I'm working through a nanobody against an exonuclease domain-containing protein from Bifidobacterium, possibly just one domain of it. Residues are numbered sequentially along each chain shown, not by an antibody scheme.

Target sequence: MAARRSGDPRRLDPLSGRFTDYIVIDTETTGLSVRKGARLIEIGAVKIHNDELVDEFDQLINPFEHVPSRITGLTGIDDGMLLGKPDVREAMDEFARWCSDTAVVMAHNASFDMSFLDNAVQLAYSERDARFAHHFVDTLDLSRRLHPEKRSHKVSTLIVDYHIADMEEHRALSDARQEWMLYRAMRDEAELLGML

Starting nanobody: QVQLQESGGGLVQPGGSLRLSCAASGRTDNIYSMSWFRQAPGKEREFVATAIWSDGSTFYADSVQGRFTVSRDNAKNTVYLQMNSLKPEDTAVYYCAIIRLLDIFVGKEYWGQGTQVTVSS

Computed backbone of the complex, before any changes:
């Protein structure tokens, strides 16, 4: 019997190839868990074709609920900034069309971002089992494969280690750009080590 | 809505080959991708290979690169996994999965029941 699933059929091995066409996504949310009621409030993404940045996406999303003050302190996103912004249906329609020419997405700790994108799709299309359909590569997995000895694989640590930036900015597009640079650095390292 | 039927599993000696098939039936319009995963006893299910339907792209887990080949027959809505140079570490239940689109990049996943592959002498 196969009624329960433990894998995500969208997941790809980060070492399955040298990716040059992909979208790097970062999200901001009202909390850490969709199950506990957290909602998506910003999508930031960069689109890479032929190993070049070709487009960017940045969209604030009105969740129609109060943004906790801790989230505002971290991200700078408050209720006022979200007033008048698209709801989740409108935002996901635009984002899905923007992604439509690129099959692979990337994120750091991708199950986090994918869970919020899945929830957004489920709410927007009133379909409980619907998923954001893109295949994904998790750059956290890549980091762990390259350096299993490291004690931290957080973006905040890795961007320093790879000489990308001193800190995260905690806004979706800016962080997506840092994660893009991080992927390239790790990919190039993997290639030099003969892992690609 | 979609039924997946895996076949081709069995017992094989190390170094041998097997070819798995996964046929999709029912609502087979708008298949986005078909994938293979595997689960060994006591382990989490892990990615093996994916074929993206629209452009024919294929992706493989590092552990099977060069030994396994995924291919498809669009007319039969079937994906194949050709497994060569099999090792005892390849012993697992192999699962087929598809992602079917409901709308532009809005999809649902469907899983087969799995087929056992055992590599031992």
């Amino acid at each position: 019997m196969a009624a329960r699933r433990s894998g995500d059929p969208r997941r790809l091995d980060p070492l399955s190839g040298r990716f040059t066409d992909y979208i790097v996504i970062d999200t901001e949310t009202t909390g850490l868990s969709v199950r506990k009621g957290a909602r998506l409030i910003e999508i930031g993404a960069v689109k890479i074709h032929n190993d070049e940045l070709v487009d960017e996406f940045d969209q604030l999303i009105n969740p129609f609920e109060h943004v906790p003050s801790r989230i505002t302190g971290l991200t700078g996103i408050d209720d006022g900034m979200l007033l008048g912004k698209p709801d989740v249906r409108e935002a996901m329609d635009e984002f899905a069309r923007w992604c439509s020419d690129t099959a692979v997405v990337m994120a750091h700790n991708a199950s986090f971002d994918m869970s919020f994108l899945d929830n957004a799709v489920q709410l927007a299309y009133s379909e409980r089992d619907a998923r954001f359909a893109h295949h994904f590569v998790d750059t956290l997995d890549l980091s762990r494969r390259l350096h299993p000895e490291k004690r931290s694989h957080k973006v905040s640590t890795l961007i320093v280690d790879y000489h990308i930036a001193d800190m995260e900015e905690h806004r979706a597009l800016s962080d997506a750009r840092q994660e893009w640079m991080l992927y390239r650095a790790m990919r190039d390292e993997a290639e030099l080590l003969g892992m690609l | 809505q979609v039924q997946l039927q895996e076949s081709g599993g069995g017992l094989v000696q190390p170094g041998g080959s097997l070819r798995l098939s996964c046929a999709a039936s029912g609502r087979t319009d708008n298949i986005y991708s078909m994938s293979w995963f595997r689960q060994a006893p006591g382990k989490e299910r892990e990615f093996v290979a994916t074929a993206i339907w629209s452009d024919g792209s294929t992706f493989y887990a590092d552990s099977v690169q060069g030994r396994f080949t995924v291919s498809r027959d669009n007319a039969k809505n079937t994906v194949y996994l050709q497994m060569n140079s099999l090792k005892p570490e390849d012993t697992a239940v192999y699962y087929c999965a598809i992602i079917r689109l409901l709308d532009i990049f809005v999809g649902k996943e469907y899983w087969g029941q799995g087929t056992q592959v055992t590599v031992s002498s």

The nanobody sits with all three CDRs and part of its framework on the target. In CDR1, Y32 and S33 sit by the target's A103 and H135. In CDR2, T50 and I52 also meet H135, while F59 covers L12 and F19. Framework residues F37, R45, F47 and W111 lie along the target's N-terminal loop, between S6 and D13. CDR3 does the most: I104 and F105 reach the helix around R97 and S100, V106 meets V121 and Y125, and the stretch from F105 to E109 runs beside target residues R131 to A133. K108 has a salt bridge with the target's E127. E109 has one with R131, but also sits near the like-charged D8.

Everything below, structures and outcomes alike, is a prediction model's reading of the interface; none of it was measured at the bench.

The first mutant is L102K/G107D, with both mutations in CDR3, and it is predicted to diminish binding. L102 rests against the target's E127, and K102 turns that into a salt bridge. G107 has a backbone-to-backbone H-bond with R131, whereas D107 has no steady contact, and F105 loses its own backbone H-bond with A133. The lost backbone bonds probably outweigh the new salt bridge, though the pair can't be split into separate effects.

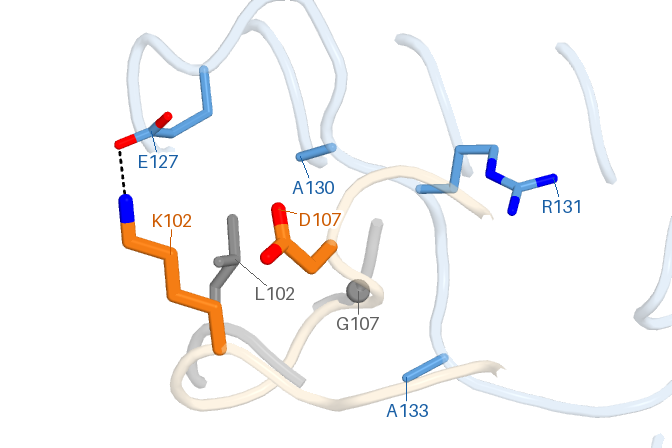
L102K and G107D in close-up (old side chains gray, new ones orange, target blue), with target residues E127, A130, R131 and A133. Only one of the repeated predictions is pictured each time, with dashes for its possible hydrogen bonds; some don't hold up in repeat predictions, and the text doesn't count them.

Next is S33K in CDR1. It is predicted to diminish binding by a wide margin. S33 is small, touches the target's H135 and H-bonds to it. The model can't place K33 with any confidence. A long, charged lysine is probably a poor substitute for a small serine in this spot.

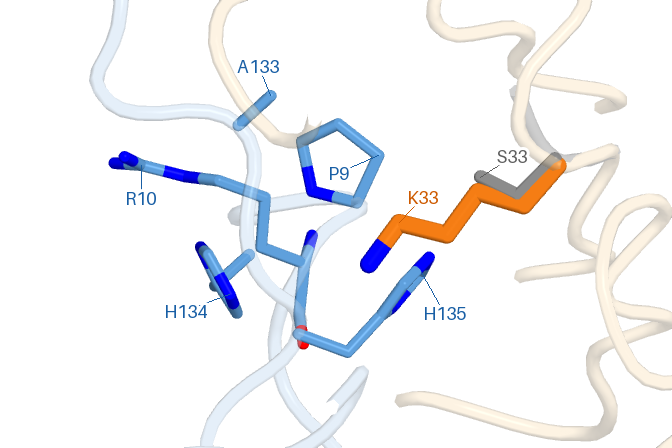
S33K laid onto the earlier design's pose, near target residues P9, R10, A133, H134 and H135.

F59M, in CDR2, is also predicted to diminish binding strongly. F59 lies over the target's L12 and F19, and M59 gets no reliable placement there. Both side chains are hydrophobic, so greasiness alone doesn't seem to be enough; the aromatic ring may be what counts.

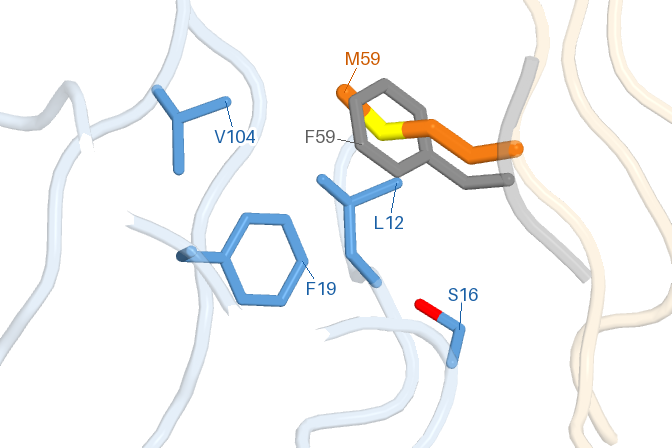
F59M beside target residues L12, S16, F19 and V104.

Y32I/L102V joins a CDR1 mutation to a CDR3 one, and the model expects it to diminish binding. Y32 H-bonds to the backbone of the target's A103 and lies against H135; L102 touches E127. Neither replacement is placed confidently. Isoleucine has no hydroxyl and no ring, which may hurt, but valine changes at the same time, so the blame can't be assigned.

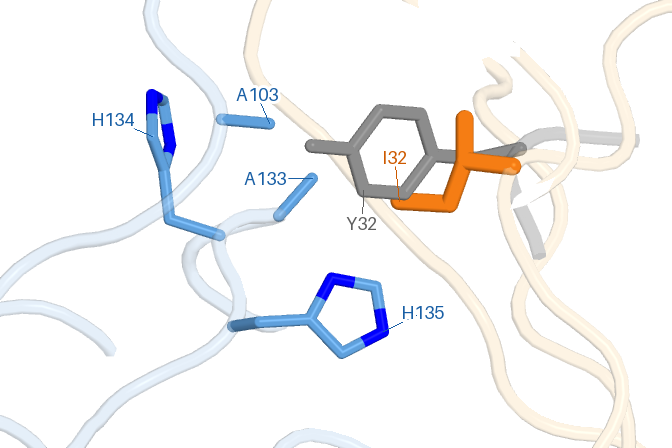
Y32I beside target residues A103, A133, H134 and H135.

Back at CDR2, F59H is predicted to leave binding about where it was, so the template stays. H59 still covers L12 and F19 and gains an H-bond to the target's S16. Elsewhere, K108 picks up a salt bridge with D129, while I104 loses S100 and F105 loses its side-chain contact with A133. Histidine is also aromatic, which may be why it is tolerated where methionine isn't.

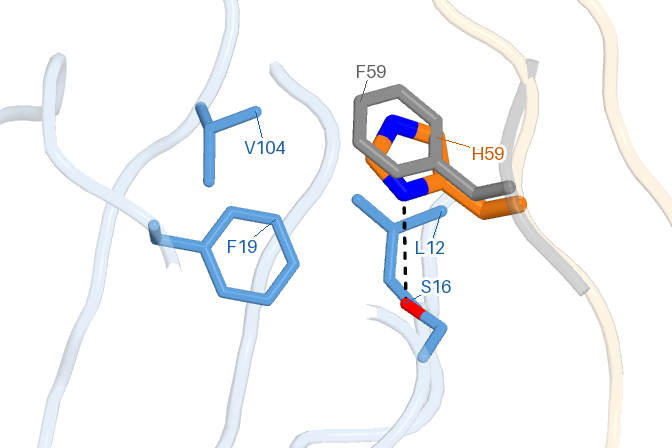
F59H beside target residues L12, S16, F19 and V104.

G107P puts a proline in CDR3, and a large drop in binding is predicted. G107 meets the target through its backbone, H-bonding with the backbone of R131. P107 has no dependable pose. Proline is rigid, which probably suits a backbone-mediated contact badly.

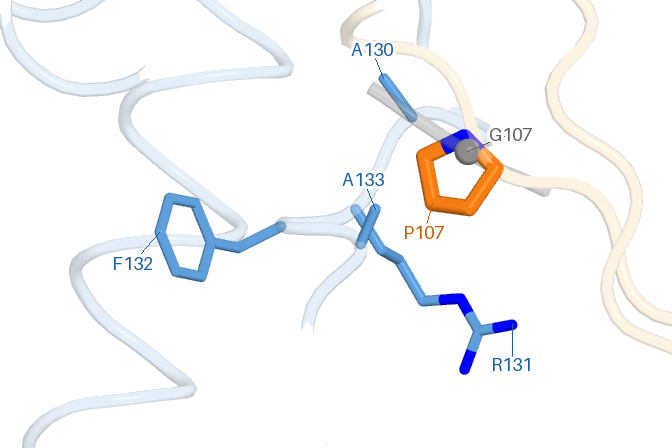
G107P beside target residues A130, R131, F132 and A133.

F105G, two residues earlier in CDR3, is predicted to boost binding, and it becomes the template. F105 touches the target's C99, S100, A133 and H134, and G105 gives up all of those side-chain contacts. What it keeps is the backbone-to-backbone H-bond with A133. I104 also loses S100. A contact count wouldn't lead you to expect a gain; perhaps the bulky ring costs more than it contributes.

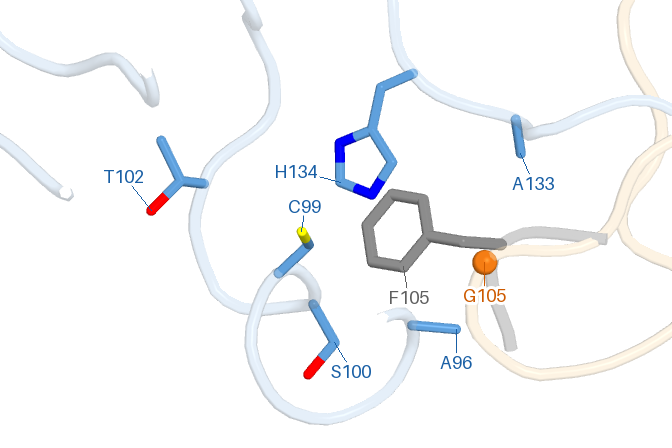
F105G beside target residues A96, C99, S100, T102, A133 and H134.

On that template, Y32F/I104L pairs a CDR1 mutation with a CDR3 one. It is predicted to boost binding greatly and is carried forward. F32 gives up the tyrosine's H-bond to the backbone of A103 but now lies against A103, A133, H134 and H135. L104 touches A96, R97 and S100, where I104 has only R97. T50 regains H135, while D103 loses Y125. Wider hydrophobic contact is a likely reason, but the two mutations arrive together, so neither gets sole credit.

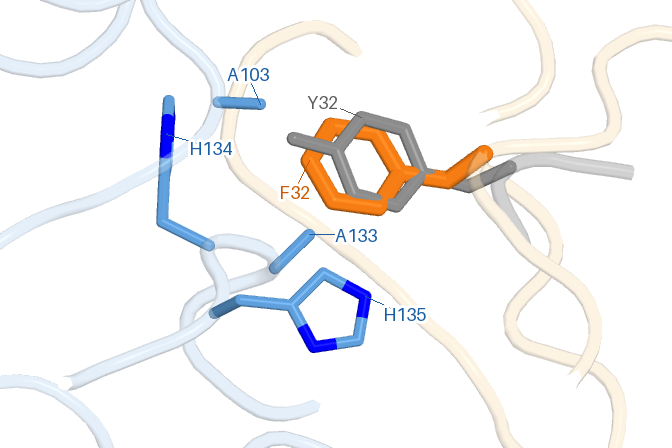
Y32F beside target residues A103, A133, H134 and H135.

G107A adds a single methyl group in CDR3, and the model has it diminishing binding severely. A107 keeps the backbone H-bond with R131 and even gains contact with A133; the only listed loss is F59's touch on V104. The contacts don't account for such a large drop. The likeliest inference is that there is little room for any side chain here.

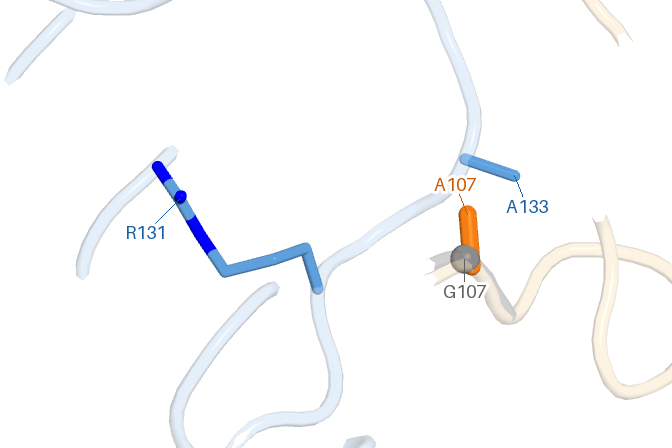
G107A beside target residues R131 and A133.

L102S, also in CDR3, is predicted to weaken binding a great deal. L102 rests on the target's E127, but S102 has no confident position. Serine is much shorter than leucine, so it probably can't fill the same space.

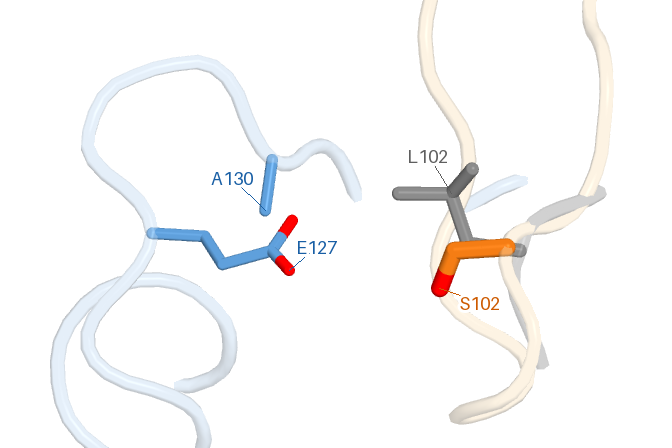
L102S beside target residues E127 and A130.

G107Q returns to the glycine, and again binding is predicted to fall sharply. Q107 keeps the backbone H-bond with R131 and adds side-chain contact with R131 and A133, while F32 loses its touch on A133. Extra contacts don't rescue it, which again fits a position where side-chain bulk is unwelcome.

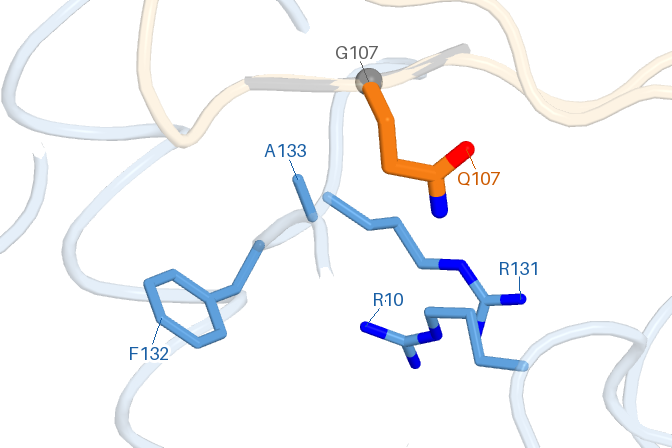
G107Q beside target residues R10, R131, F132 and A133.

G105R/G107T replaces both CDR3 glycines, and it too is predicted to diminish binding heavily. In the template, G105 and G107 make backbone-to-backbone H-bonds with the target's A133 and R131. Neither new residue is placed with confidence, so neither bond can be counted on. Added bulk is a plausible cause, but this pair doesn't show how much harm R105 does by itself.

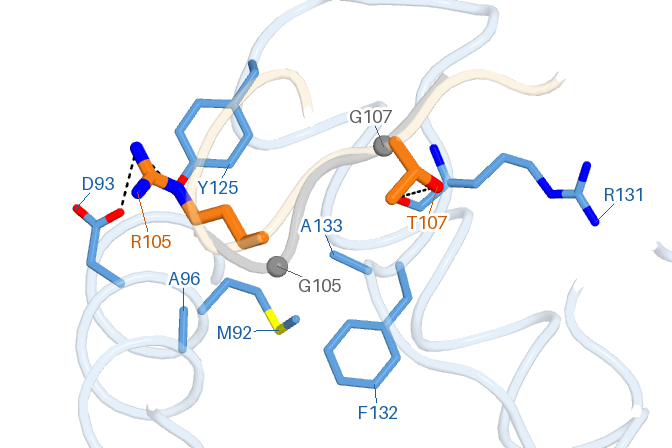
G105R and G107T beside target residues M92, D93, A96, Y125, R131, F132 and A133.

L101V is a subtle trim in CDR3, and it is predicted to diminish binding. L101 only grazes the target's A133, and V101 does just the same. Nothing in the contacts explains the loss.

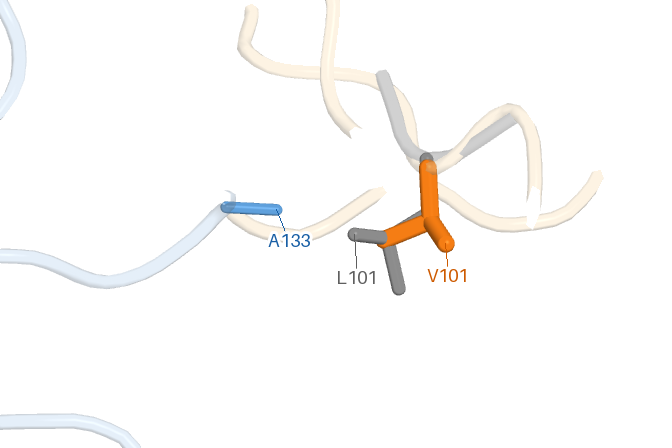
L101V beside target residue A133.

L102F puts a large aromatic at a familiar CDR3 position, and the prediction is weaker binding. F102 keeps E127 and adds A130. R45 gains a backbone H-bond to S6, and D103 gains both an H-bond to Y125 and contact with it. The one listed loss is the salt bridge between E109 and R131. On balance the contacts look richer, so they don't explain the result; phenylalanine may simply be too bulky here.

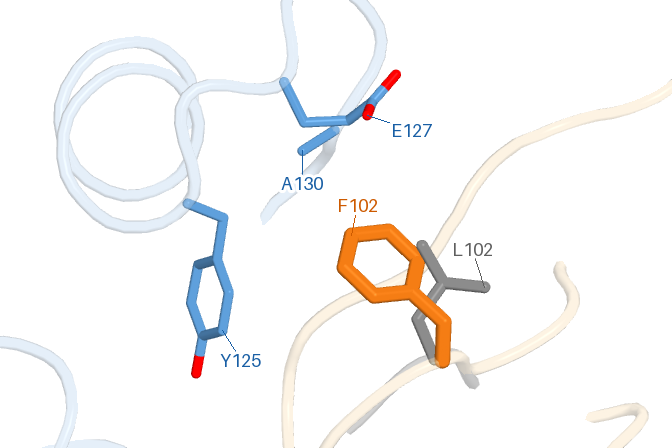
L102F beside target residues Y125, E127 and A130.

E109L swaps a charged CDR3 residue for a hydrophobic one. It is predicted to boost binding and becomes the new template. E109 has a salt bridge with the target's R131 but sits near D8, which is also negative. L109 gives up that bridge and touches P9, R10 and R131 instead. I99 gains A133 and K108 gains contact with E127, while L104 lets go of A96 and R97. Removing the repulsion from D8 probably more than pays for the lost salt bridge.

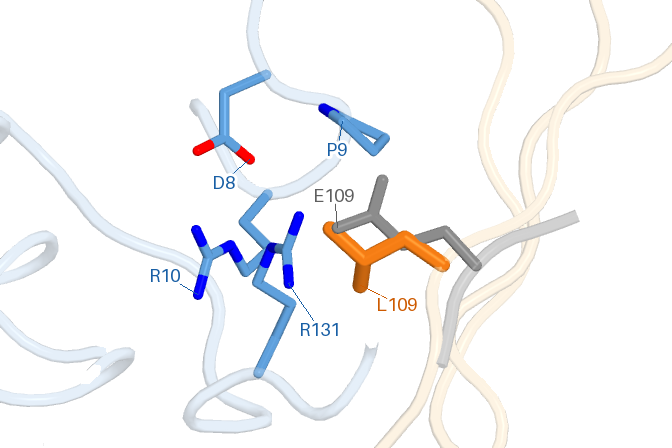
E109L beside target residues D8, P9, R10 and R131.

F32W keeps CDR1 aromatic but makes it larger, and it is predicted to diminish binding. F32 lies against A103, A133, H134 and H135. W32 keeps A103, adds D101 and H-bonds to the backbone of A133, but it no longer covers the two histidines. D103 also gains an H-bond to Y125. Tryptophan's extra size probably shifts it away from the surface that phenylalanine covers.

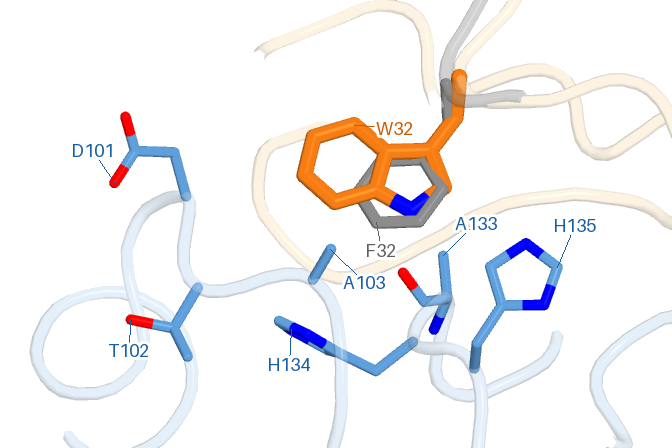
F32W beside target residues D101, T102, A103, A133, H134 and H135.

L102Q makes the same CDR3 position polar, with no real change in predicted binding, so the template holds. L102 has only a light touch on E127 and A130 here, and Q102 H-bonds to E127. K108 trades its packing against E127 for contact with A130 and a salt bridge with D129, and L104 regains R97. Glutamine is close to leucine in length, which may be why it is tolerated where serine isn't.

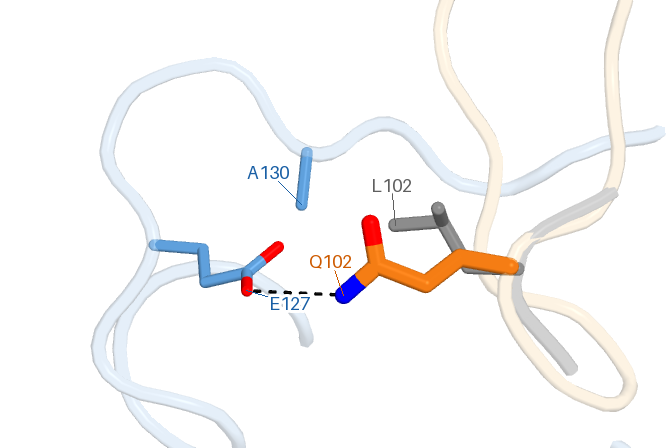
L102Q beside target residues E127 and A130.

D103V removes a negative charge from CDR3, and predicted binding stays about level, so the template is again unchanged. D103 touches the target's Y125, and V103 does too. L104 swaps S100 for A96. With the Y125 contact intact, the charge seems to matter little.

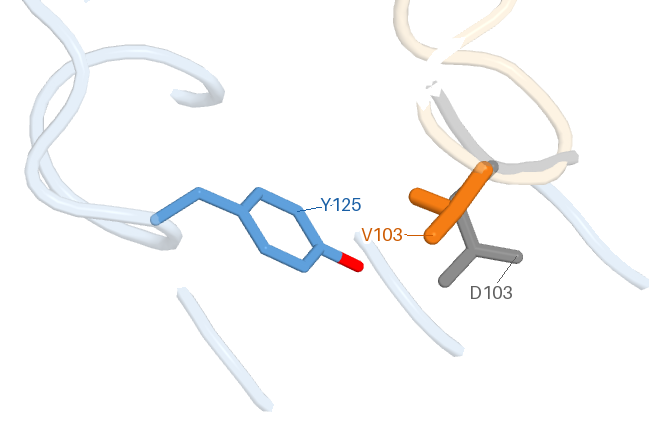
D103V beside target residue Y125.

The best design overall is therefore the E109L template, which carries Y32F, I104L, F105G and E109L. It is predicted to bind far better than the starting nanobody, and its modelled interface is confident.

Final sequence: QVQLQESGGGLVQPGGSLRLSCAASGRTDNIFSMSWFRQAPGKEREFVATAIWSDGSTFYADSVQGRFTVSRDNAKNTVYLQMNSLKPEDTAVYYCAIIRLLDLGVGKLYWGQGTQVTVSS

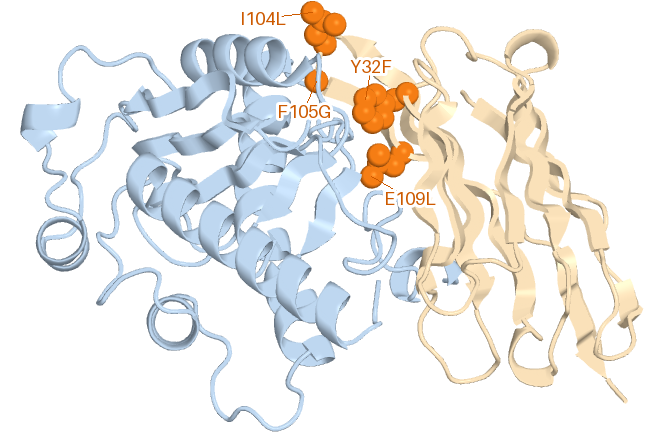
The whole final complex, with the target in pale blue, the binder in pale orange and the side chains that differ from the start as orange spheres.

So what does this target want from a binder? The predictions favor a flat, mid-sized aromatic at position 32, against A103, A133 and the histidines H134 and H135. Phenylalanine does well there, though its gain comes together with I104L, and tryptophan looks too big. Next door, keep 33 small: S33 H-bonds to H135, and lysine, the only replacement tried, fares badly. At 59, keep an aromatic over L12 and F19; phenylalanine and histidine come out level, while methionine loses badly.

In CDR3, let the backbone do the work beside R131 and A133. Glycine at 107 is the firmest lesson: alanine, glutamine and proline each do badly on their own, and aspartate and threonine sit in pairs that also lose. Glycine is favored over phenylalanine at 105 too, but arginine was tried there only alongside G107T, so its own effect is unknown. At 109, near D8, P9, R10 and R131, choose a hydrophobic such as leucine over a negative charge. At 102, by E127, use leucine or the similarly long glutamine; serine and phenylalanine both lose, and lysine and valine remain unresolved because each came with another mutation. Leave L101 alone, even though the contacts don't say why. Position 103 appears relaxed, as aspartate and valine do equally well against Y125.

Above all, don't design by counting contacts. Several mutants here gain some and are still predicted to bind worse, while F105G sheds many and is predicted to bind better.